# Stepwise mutation of a minibinder against ribosomal protein uL24

The target is large ribosomal subunit protein uL24 from Phycisphaerae.

Target sequence: MPRHVRTGDTVVINSGEHKGKTGEVMRIDVERERVFIKGVNLRTKHMKPTRVNPQGGVITKEAPLHLSKVNPLADGKPTRVRFETDGAGGKKRIAVRTGKPLPVMVRRSGGDTGKADTV

Starting binder sequence: DEEFEMYMRLDAIAVQIDKEESAEEKMRLFKEALKYFEILKLFFADETLKTIRNELRKIRRQIEEKLKEQNQ

A model of the two together, with the target as the first chain:
Amino acid sequence: MPRHVRTGDTVVINSGEHKGKTGEVMRIDVERERVFIKGVNLRTKHMKPTRVNPQGGVITKEAPLHLSKVNPLADGKPTRVRFETDGAGGKKRIAVRTGKPLPVMVRRSGGDTGKADTV
Amino acid sequence: DEEFEMYMRLDAIAVQIDKEESAEEKMRLFKEALKYFEILKLFFADETLKTIRNELRKIRRQIEEKLKEQNQ
């Protein structure tokens, strides 16, 4: 499947209920062609108490959007993507609007602010 | 609802840790639970993650205390 977005990209929603919103791609479900964007398409679920959430209550999570509804940002503006072979058997993403490659996202381990993330 | 399935898998591991008698096996299971927690960070709001993290910290402390008792 073509992958115009990757985990860690900043994207904009180009259609539907959330049109115009932006956010970071949290996860991509390749099999279902869906993407999860932080802070976008939030759903709430009421949960009974569980071992890891003894208080229960309202849990909020991002529900997925179809990949066709998002575009990555290049230089802070939305762009379509075309693909060029990088000569090593991989494909690089070229922003159609700028003609330049989209940045490769290098993910630090788990949001490296360090406080409250540590278990 | 795959995200809630991952949450429920994490919860099931935590329940299994409570049932396990071996401190070493508790720790092995805890490390598996941490793998699921890293996945949940991608989907859940920070307040929910804080609650889960605090419970995991409690579990870790309990396992470490059990290991110390076995070494006495």

All structures and binding outcomes here are computed predictions, with no experimental measurements behind them.

## Step 1. p.Leu42Phe, p.Leu56Phe and p.Arg57Tyr

In terms of predicted binding, combining p.Leu42Phe, p.Leu56Phe and p.Arg57Tyr is a setback from the running best, here the starting design. Binder Leu42 in helix 2 only grazes target Met26. In helix 3, Leu56 and Arg57 rest on target Val119, and Arg57 hydrogen-bonds to the target's Thr118 backbone. The variant has no reliable pose, so the loss cannot be traced to any one new aromatic ring. The set is dropped.

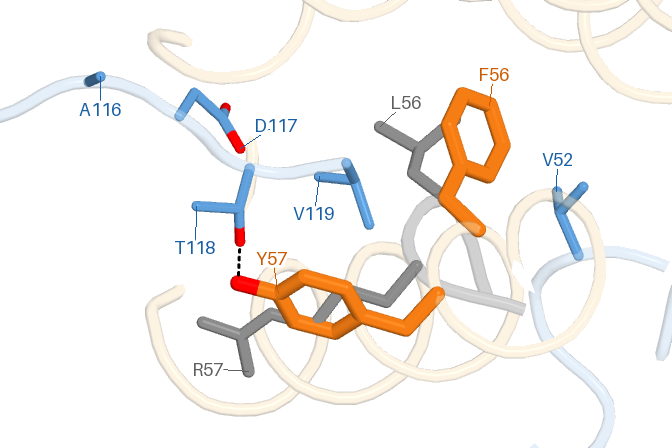
Close-up of p.Arg57Tyr and p.Leu56Phe, with old side chains gray, new ones orange and target residues, including Thr118 and Val119, blue. These views use one predicted model apiece and draw its polar contacts as dashes; only those that persist from model to model count as bonds in the text.

## Step 2. p.Thr48Ile

The p.Thr48Ile variant is predicted to bind about as well as the running best. At this helix 3 position, threonine and isoleucine both lie against target Ile59, suggesting that either branched side chain serves and the hydroxyl is dispensable. Elsewhere, binder Phe4 leaves target Met47. Thr48 stays.

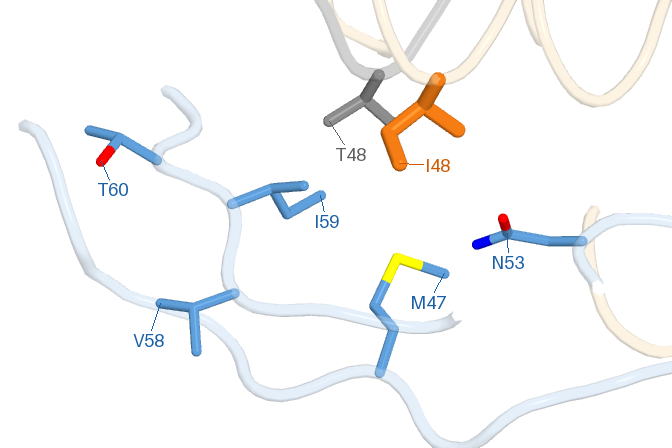
The p.Thr48Ile site with target Met47, Asn53 and Ile59.

## Step 3. p.Phe37Met, p.Phe43Gln and p.Phe44Met

There is reason to expect that p.Phe37Met, p.Phe43Gln and p.Phe44Met together weaken binding. In helix 2, binder Phe37 meets target Val119 and Phe43 meets target Arg27 and Phe36, while Phe44 in the following loop covers target Ile59. Without these rings the binder cannot be placed with confidence, perhaps because too much nonpolar packing is lost. All three phenylalanines remain.

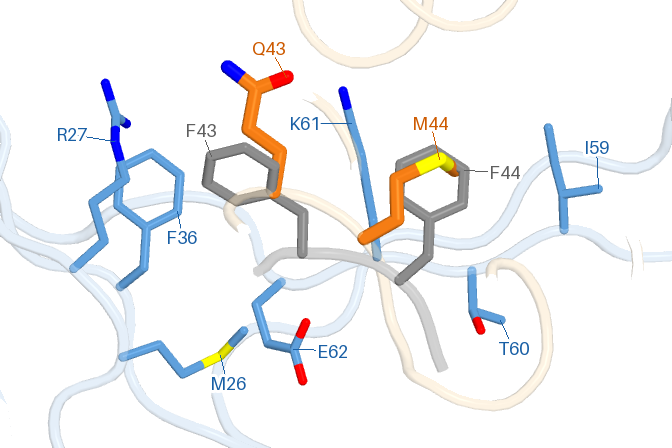
The p.Phe43Gln and p.Phe44Met sites with target Arg27, Phe36 and Ile59.

## Step 4. p.Glu2Asn

With p.Glu2Asn, modelled binding persists essentially unchanged. Binder Glu2, at the start of helix 1, forms a salt bridge with target Arg32 but also lies near the like-charged target Asp29. Asn2 makes no lasting contact, so the lost attraction and relieved repulsion may cancel. Binder Ala45 and Asp46 gain contacts with target Thr60 and Lys38, respectively. The mutation is not kept.

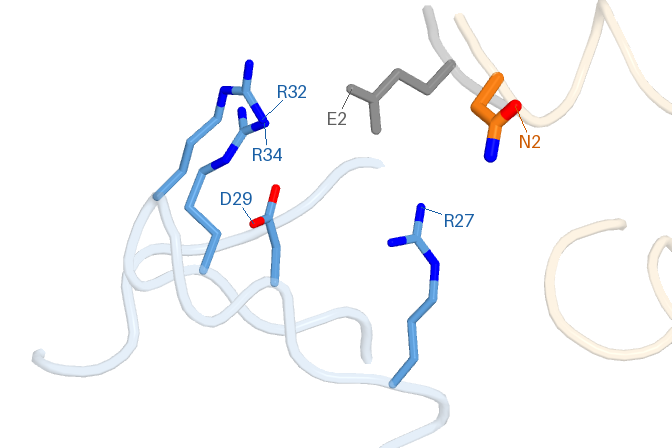
The p.Glu2Asn site with target Asp29, Arg32 and Arg34.

## Step 5. p.Phe4Asp, p.Asp18Trp and p.Ile52Tyr

For the variant carrying p.Phe4Asp, p.Asp18Trp and p.Ile52Tyr, we expect binding to be far stronger than the running best's. In helix 1, Asp4 replaces phenylalanine packing against target Lys45 and Met47 with a salt bridge to that lysine. Trp18 gives up the aspartate's salt bridge to target Arg51 and finds no stable partner. In helix 3, Tyr52 keeps the isoleucine's contact with target Val52, reaches target Asn53 and hydrogen-bonds to target Thr50.

The pose shifts, so that binder Glu3 also pairs with target Lys45, and binder Tyr7 moves its hydrogen bond from target Thr50 to Asn53. This step alone cannot apportion the credit. All three mutations enter the new running best.

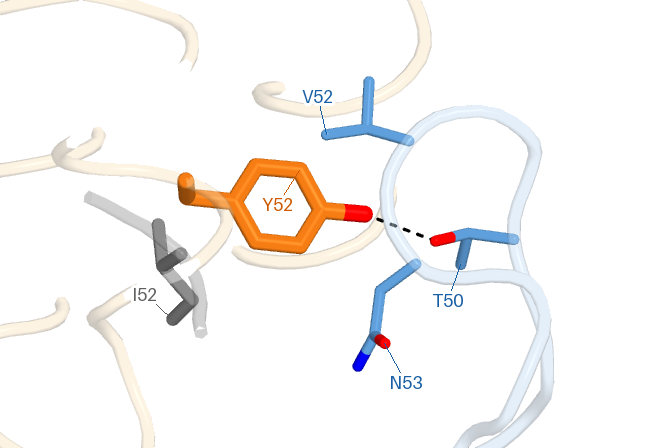
The p.Ile52Tyr site with target Thr50, Val52 and Asn53.

## Step 6. p.Glu3Tyr, p.Asp11Phe and p.Ala14Leu

The computed annotation for p.Glu3Tyr, p.Asp11Phe and p.Ala14Leu, all in helix 1, is strongly affinity-reducing. Binder Glu3 pairs with target Lys45 and Lys61, and Ala14 just brushes target Val52. Binder Asp11 hydrogen-bonds to target Thr50 and the backbone of Arg51 and Val52 in the same loop. Exchanging the acids for rings plausibly removes these anchors, although no dependable pose emerges to show it. The running best stands.

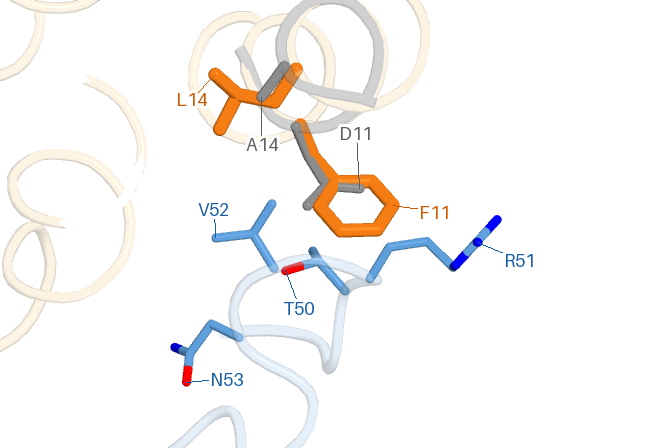
The p.Asp11Phe and p.Ala14Leu sites with target Thr50 to Asn53, the variant laid onto the earlier design's pose.

## Step 7. p.Tyr7Phe, p.Val15Glu and p.Leu42Glu

In terms of predicted binding, the set p.Tyr7Phe, p.Val15Glu and p.Leu42Glu falls far behind the running best. In helix 1, binder Tyr7 hydrogen-bonds to target Asn53 and Val15 leans on target Arg51. Binder Leu42 now sits against target Asp29 and Phe36. Phe7 lacks the hydroxyl, and Glu42 could repel the target aspartate, but the variant's placement is too uncertain to confirm either explanation. None is retained.

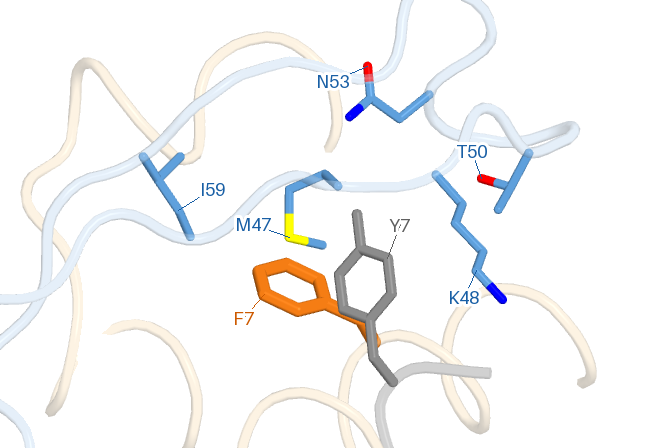
The p.Tyr7Phe site with target Met47, Thr50 and Asn53.

## Step 8. p.Asp4Phe

The p.Asp4Phe variant, which restores the starting residue, is predicted to bind far less avidly than the running best. In a shifted pose, Phe4 packs broadly against target Arg43, Thr44, Lys45, Ile59 and Lys61, but target Lys45 loses its salt bridges to binder Asp4 and Glu3. This reversion isolates Asp4 as important to the step 5 design and suggests that charge pairing matters more here than wide packing. Asp4 stays.

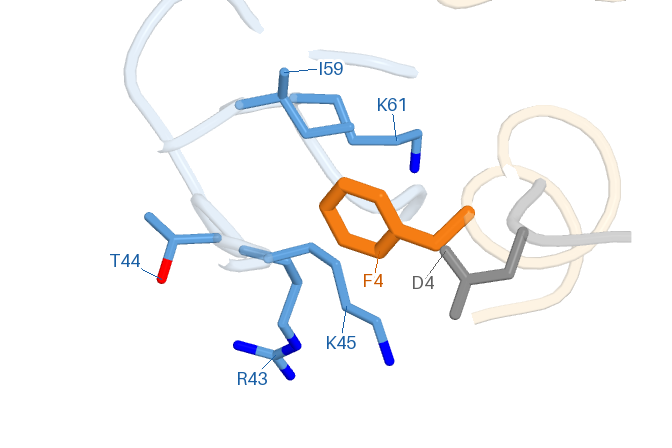
The p.Asp4Phe site with target Lys45, Ile59 and Lys61.

## Step 9. p.Asp11Asn, p.Ala14Met and p.Arg53Met

There is reason to expect that p.Asp11Asn, p.Ala14Met and p.Arg53Met make binding much weaker. Asn11 still hydrogen-bonds to target Thr50 but releases the target's Arg51 and Val52 backbone. Met14 settles against target Val52, and position 53 in helix 3 moves from target Val119 to Asp117 and Thr118. Losing the carboxylate is a plausible cause, though it is not isolated here. The set is discarded.

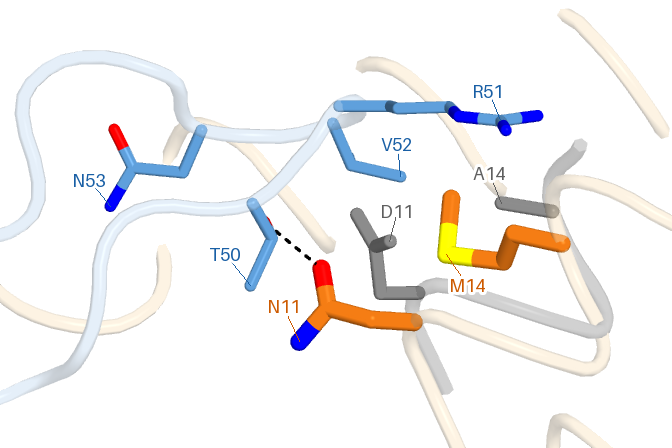
The p.Asp11Asn and p.Ala14Met sites with target Thr50, Arg51 and Val52.

## Step 10. p.Asp4Asn, p.Asp11Tyr and p.Leu42Trp

With p.Asp4Asn, p.Asp11Tyr and p.Leu42Trp, modelled binding deteriorates sharply. The mutations neutralize a partner of target Lys45, replace the acid that holds the target's Thr50 loop, and add bulk where leucine meets target Asp29 and Phe36. Any of these could contribute, and the variant yields no trustworthy pose to distinguish them. The running best is unchanged.

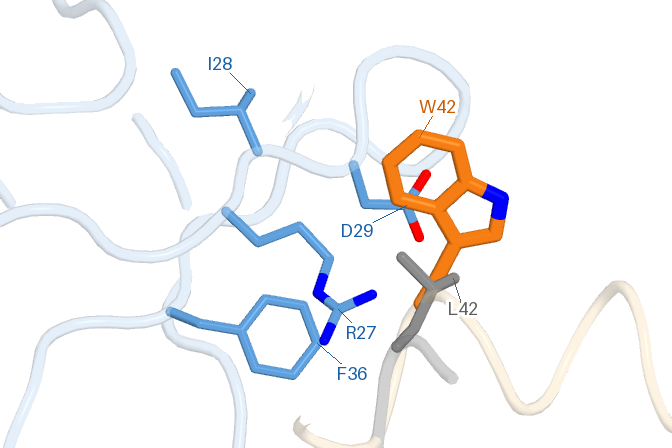
The p.Leu42Trp site with target Arg27, Asp29 and Phe36.

## Step 11. p.Glu38Asn

For the p.Glu38Asn variant, we expect binding on par with the running best's. Binder Glu38 in helix 2 hardly reaches target Thr118, whereas Asn38 contacts target Ala116 and hydrogen-bonds to its backbone. These residues lie in the target's C-terminal tail, where an extra bond may do little more than replace one to water. Glu38 is retained.

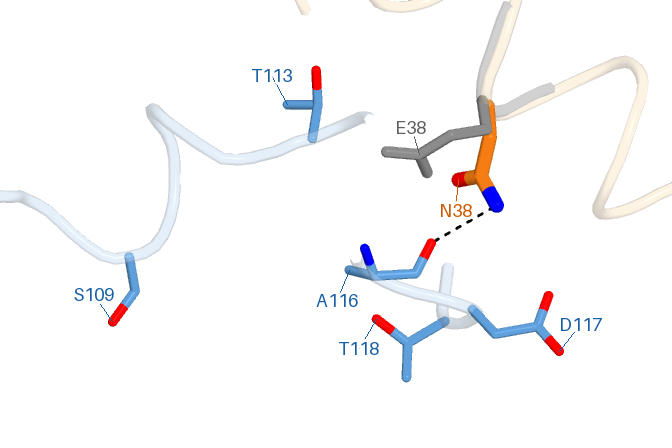
The p.Glu38Asn site with target Ala116, Asp117 and Thr118.

## Step 12. p.Phe44Tyr

The computed annotation for p.Phe44Tyr is affinity-enhancing. From the loop between helices 2 and 3, binder Phe44 lies across target strand residues Lys45, Met47, Ile59 and Lys61. Tyr44 keeps all but Lys45, and binder Glu38 closes onto target Thr118. A more polar ring may suit this lysine-flanked patch, but the hydroxyl shows no hydrogen bond to the target and the contacts do not clearly explain the gain. The variant becomes the running best.

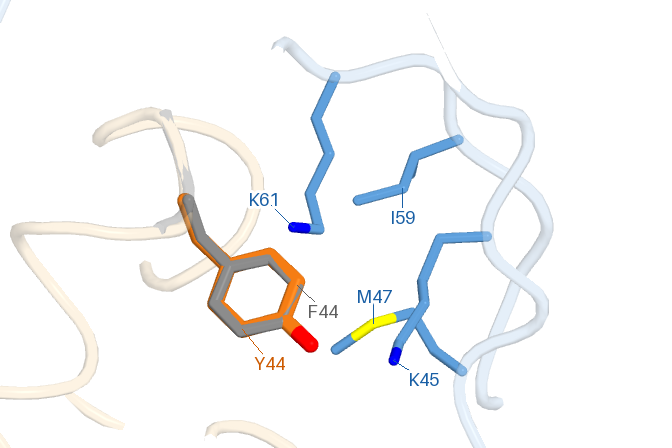
The p.Phe44Tyr site with target Lys45, Met47, Ile59 and Lys61.

## Step 13. p.Asp11Gln

In terms of predicted binding, p.Asp11Gln is a large setback from the running best. Like asparagine in step 9, glutamine keeps the hydrogen bond to target Thr50 but loses those to the target's Arg51 and Val52 backbone. Binder Val15 also parts from target Arg51. As a lone mutation, this implicates position 11 directly, probably because a short, charged carboxylate is well suited to accepting bonds from neighboring backbone amides. Asp11 stays.

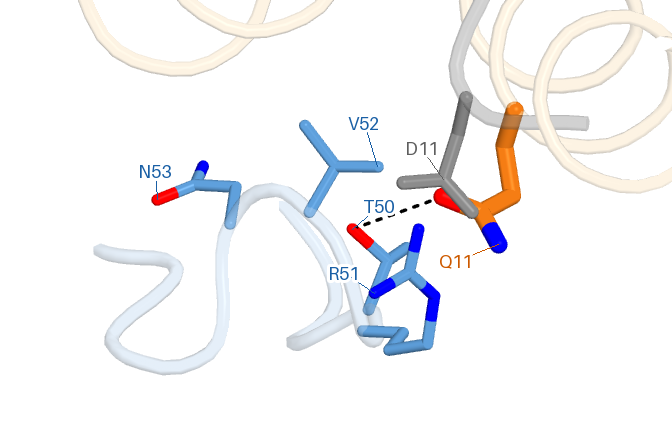
The p.Asp11Gln site with target Thr50, Arg51 and Val52.

## Step 14. p.Asp1Glu, p.Glu38Phe and p.Leu42Ile

The variant with p.Asp1Glu, p.Glu38Phe and p.Leu42Ile is predicted to bind far less avidly than the running best. At the binder's N terminus, Glu1 loses the salt bridge to target Lys45 despite keeping the charge. Phe38 only skims target Thr118, whose backbone also loses its bond to binder Lys41. Ile42 touches target Arg27 and Phe36 but lacks the leucine's backbone hydrogen bond to Arg27. These losses may add up, and the set is not adopted.

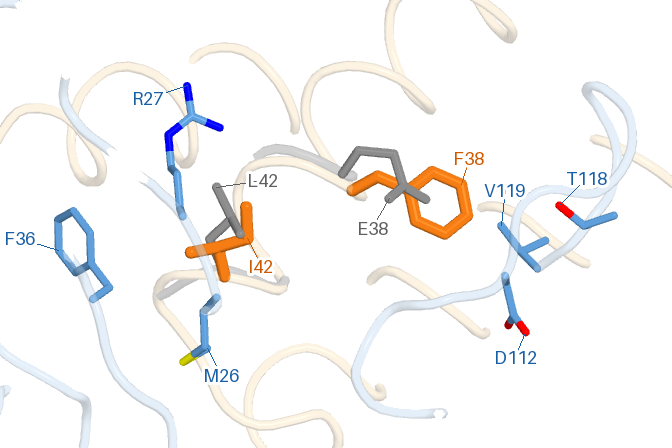
The p.Leu42Ile and p.Glu38Phe sites with target Arg27, Phe36 and Thr118, the old binder laid onto the new pose.

## Step 15. p.Phe43Trp

There is reason to expect that p.Phe43Trp makes binding weaker. At the end of helix 2, Trp43 preserves the contact with target Phe36, reaches target Arg32, and hydrogen-bonds to target Asp29 and, through backbone, Lys61. However, binder Leu42 comes away from target Phe36, and binder Glu38 from target Thr118. The larger ring may cost more in surrounding fit than its new bonds repay. Phe43 remains.

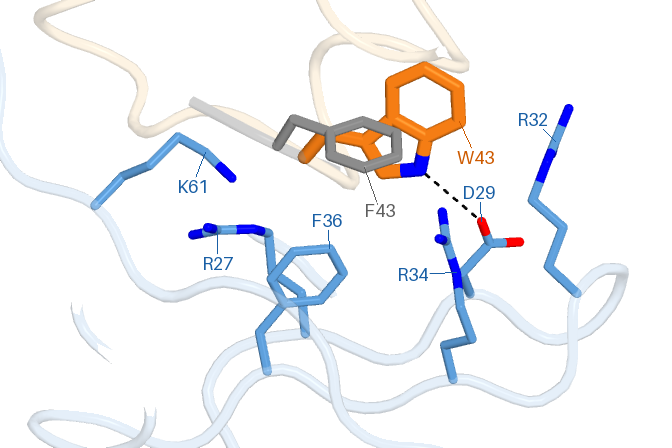
The p.Phe43Trp site with target Asp29, Arg32, Phe36 and Lys61.

## Step 16. p.Tyr7Glu

With p.Tyr7Glu, modelled binding deteriorates greatly. Binder Tyr7 nestles against target Met47 and Thr50 while hydrogen-bonding to target Asn53. Glu7 instead forms a salt bridge with target Lys45, and the binder takes a different pose. Another acid for this lysine apparently cannot replace a ring that helps seat helix 1. Tyr7 is kept.

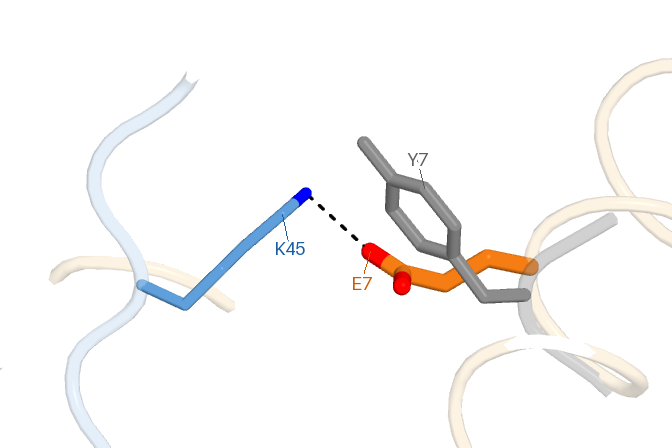
The p.Tyr7Glu site with target Lys45, the old binder laid onto the new pose.

## Step 17. p.Phe43Tyr, p.Tyr44Met and p.Leu56Trp

For the variant carrying p.Phe43Tyr, p.Tyr44Met and p.Leu56Trp, we expect weaker binding than the running best's. Tyr43 stays on target Phe36 and adds hydrogen bonds to target Asp29, Arg34 and, through backbone, Lys61. Met44 abandons target Met47, Ile59 and Lys61, while position 56 switches from target Val119 to Val52. Binder Tyr7 also loses target Thr50 and Asn53. The new polar contacts seem not to offset these losses, and the set is dropped.

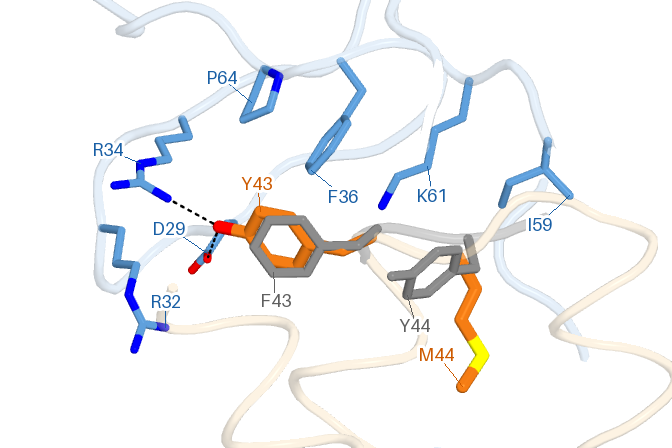
The p.Phe43Tyr and p.Tyr44Met sites with target Asp29, Arg34, Phe36, Ile59 and Lys61.

## Step 18. p.Glu3Asp, p.Asp4Ser and p.Glu38His

The computed annotation for p.Glu3Asp, p.Asp4Ser and p.Glu38His is affinity-reducing. The shorter Asp3 keeps the salt bridges to target Lys45 and Lys61 but no longer packs along the latter. Ser4 offers target Lys45 a hydrogen bond in place of a salt bridge. His38 bonds to the target backbone at Ala116 and Thr118, as binder Lys41 loses its own bond to that threonine. A looser hold on the lysines may be responsible, but no mutation is isolated. None is carried forward.

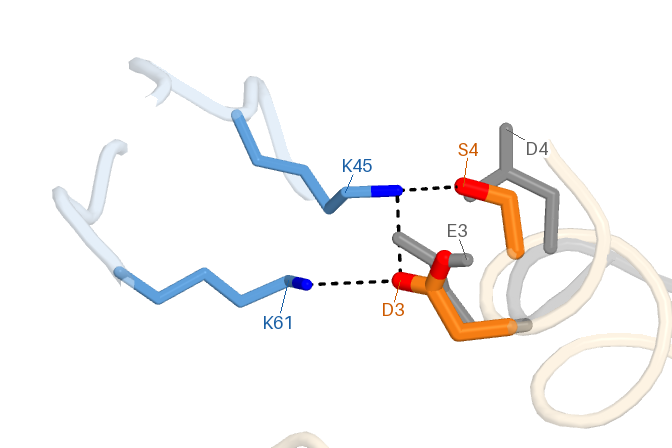
The p.Glu3Asp and p.Asp4Ser sites with target Lys45 and Lys61.

## Step 19. p.Asp11Leu

In terms of predicted binding, p.Asp11Leu falls far short of the running best. Leucine resembles aspartate in shape, but its side chain cannot hydrogen-bond, and the network with target Thr50, Arg51 and Val52 dwindles to a glancing contact with Thr50. Binder Tyr7, Met8 and Val15 also lose contacts with this loop, suggesting that the aspartate positions its helix 1 neighbors. Asp11 is retained.

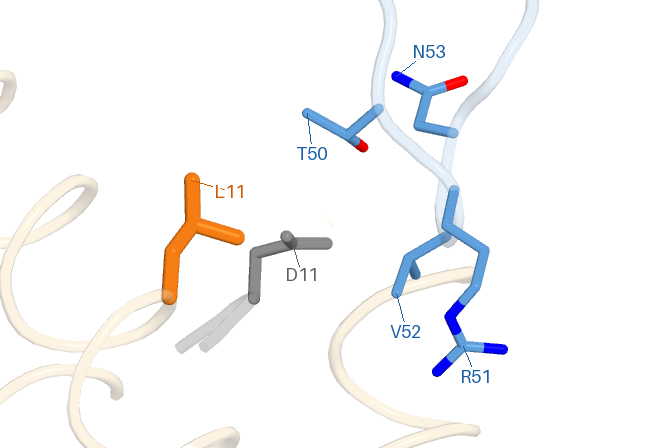
The p.Asp11Leu site with target Thr50, Arg51, Val52 and Asn53.

## The final design and what the target wants

The best design is the step 12 variant, which carries p.Phe4Asp, p.Asp18Trp, p.Phe44Tyr and p.Ile52Tyr. It has a confidently modelled interface and is predicted to bind far better than the starting design.

Final binder sequence: DEEDEMYMRLDAIAVQIWKEESAEEKMRLFKEALKYFEILKLFYADETLKTYRNELRKIRRQIEEKLKEQNQ

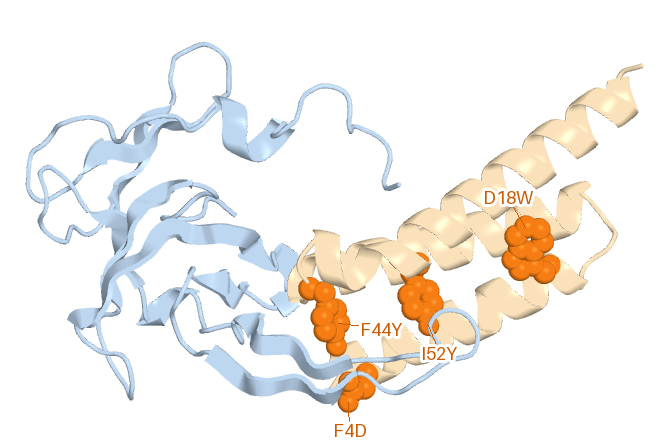
The whole final complex, with the target pale blue, the binder pale orange and side chains that differ from the start as orange spheres.

The predictions favor precisely placed acids on binder helix 1. Asp11 holds the target loop from Thr50 to Val52, and every variant that replaces it fares far worse, including the lone glutamine and leucine mutations. Binder Asp4, alongside Asp1 and Glu3, pairs with target Lys45 and is much preferred to phenylalanine. Between these anchors, position 7 favors tyrosine, which combines packing against target Met47 with a hydrogen bond to target Asn53.

On the target's strands, the predictions favor binder Tyr44 over target Met47, Ile59 and Lys61, with binder Phe43 and Leu42 against target Phe36. Binder Tyr52 adds to the hold on the target's Thr50 loop, and binder Phe37 and Leu56 give target Val119 nonpolar partners. Positions 18, 37, 42, 52 and 56 change only in combinations, so their individual preferences remain uncertain. Positions 2, 38 and 48 tolerate the single mutations tried.

The predictions argue against removing the carboxylates at binder positions 4 and 11, placing an acid at 7, or enlarging 43 to tryptophan. New contacts bring no predicted benefit in the variants that give up these anchors.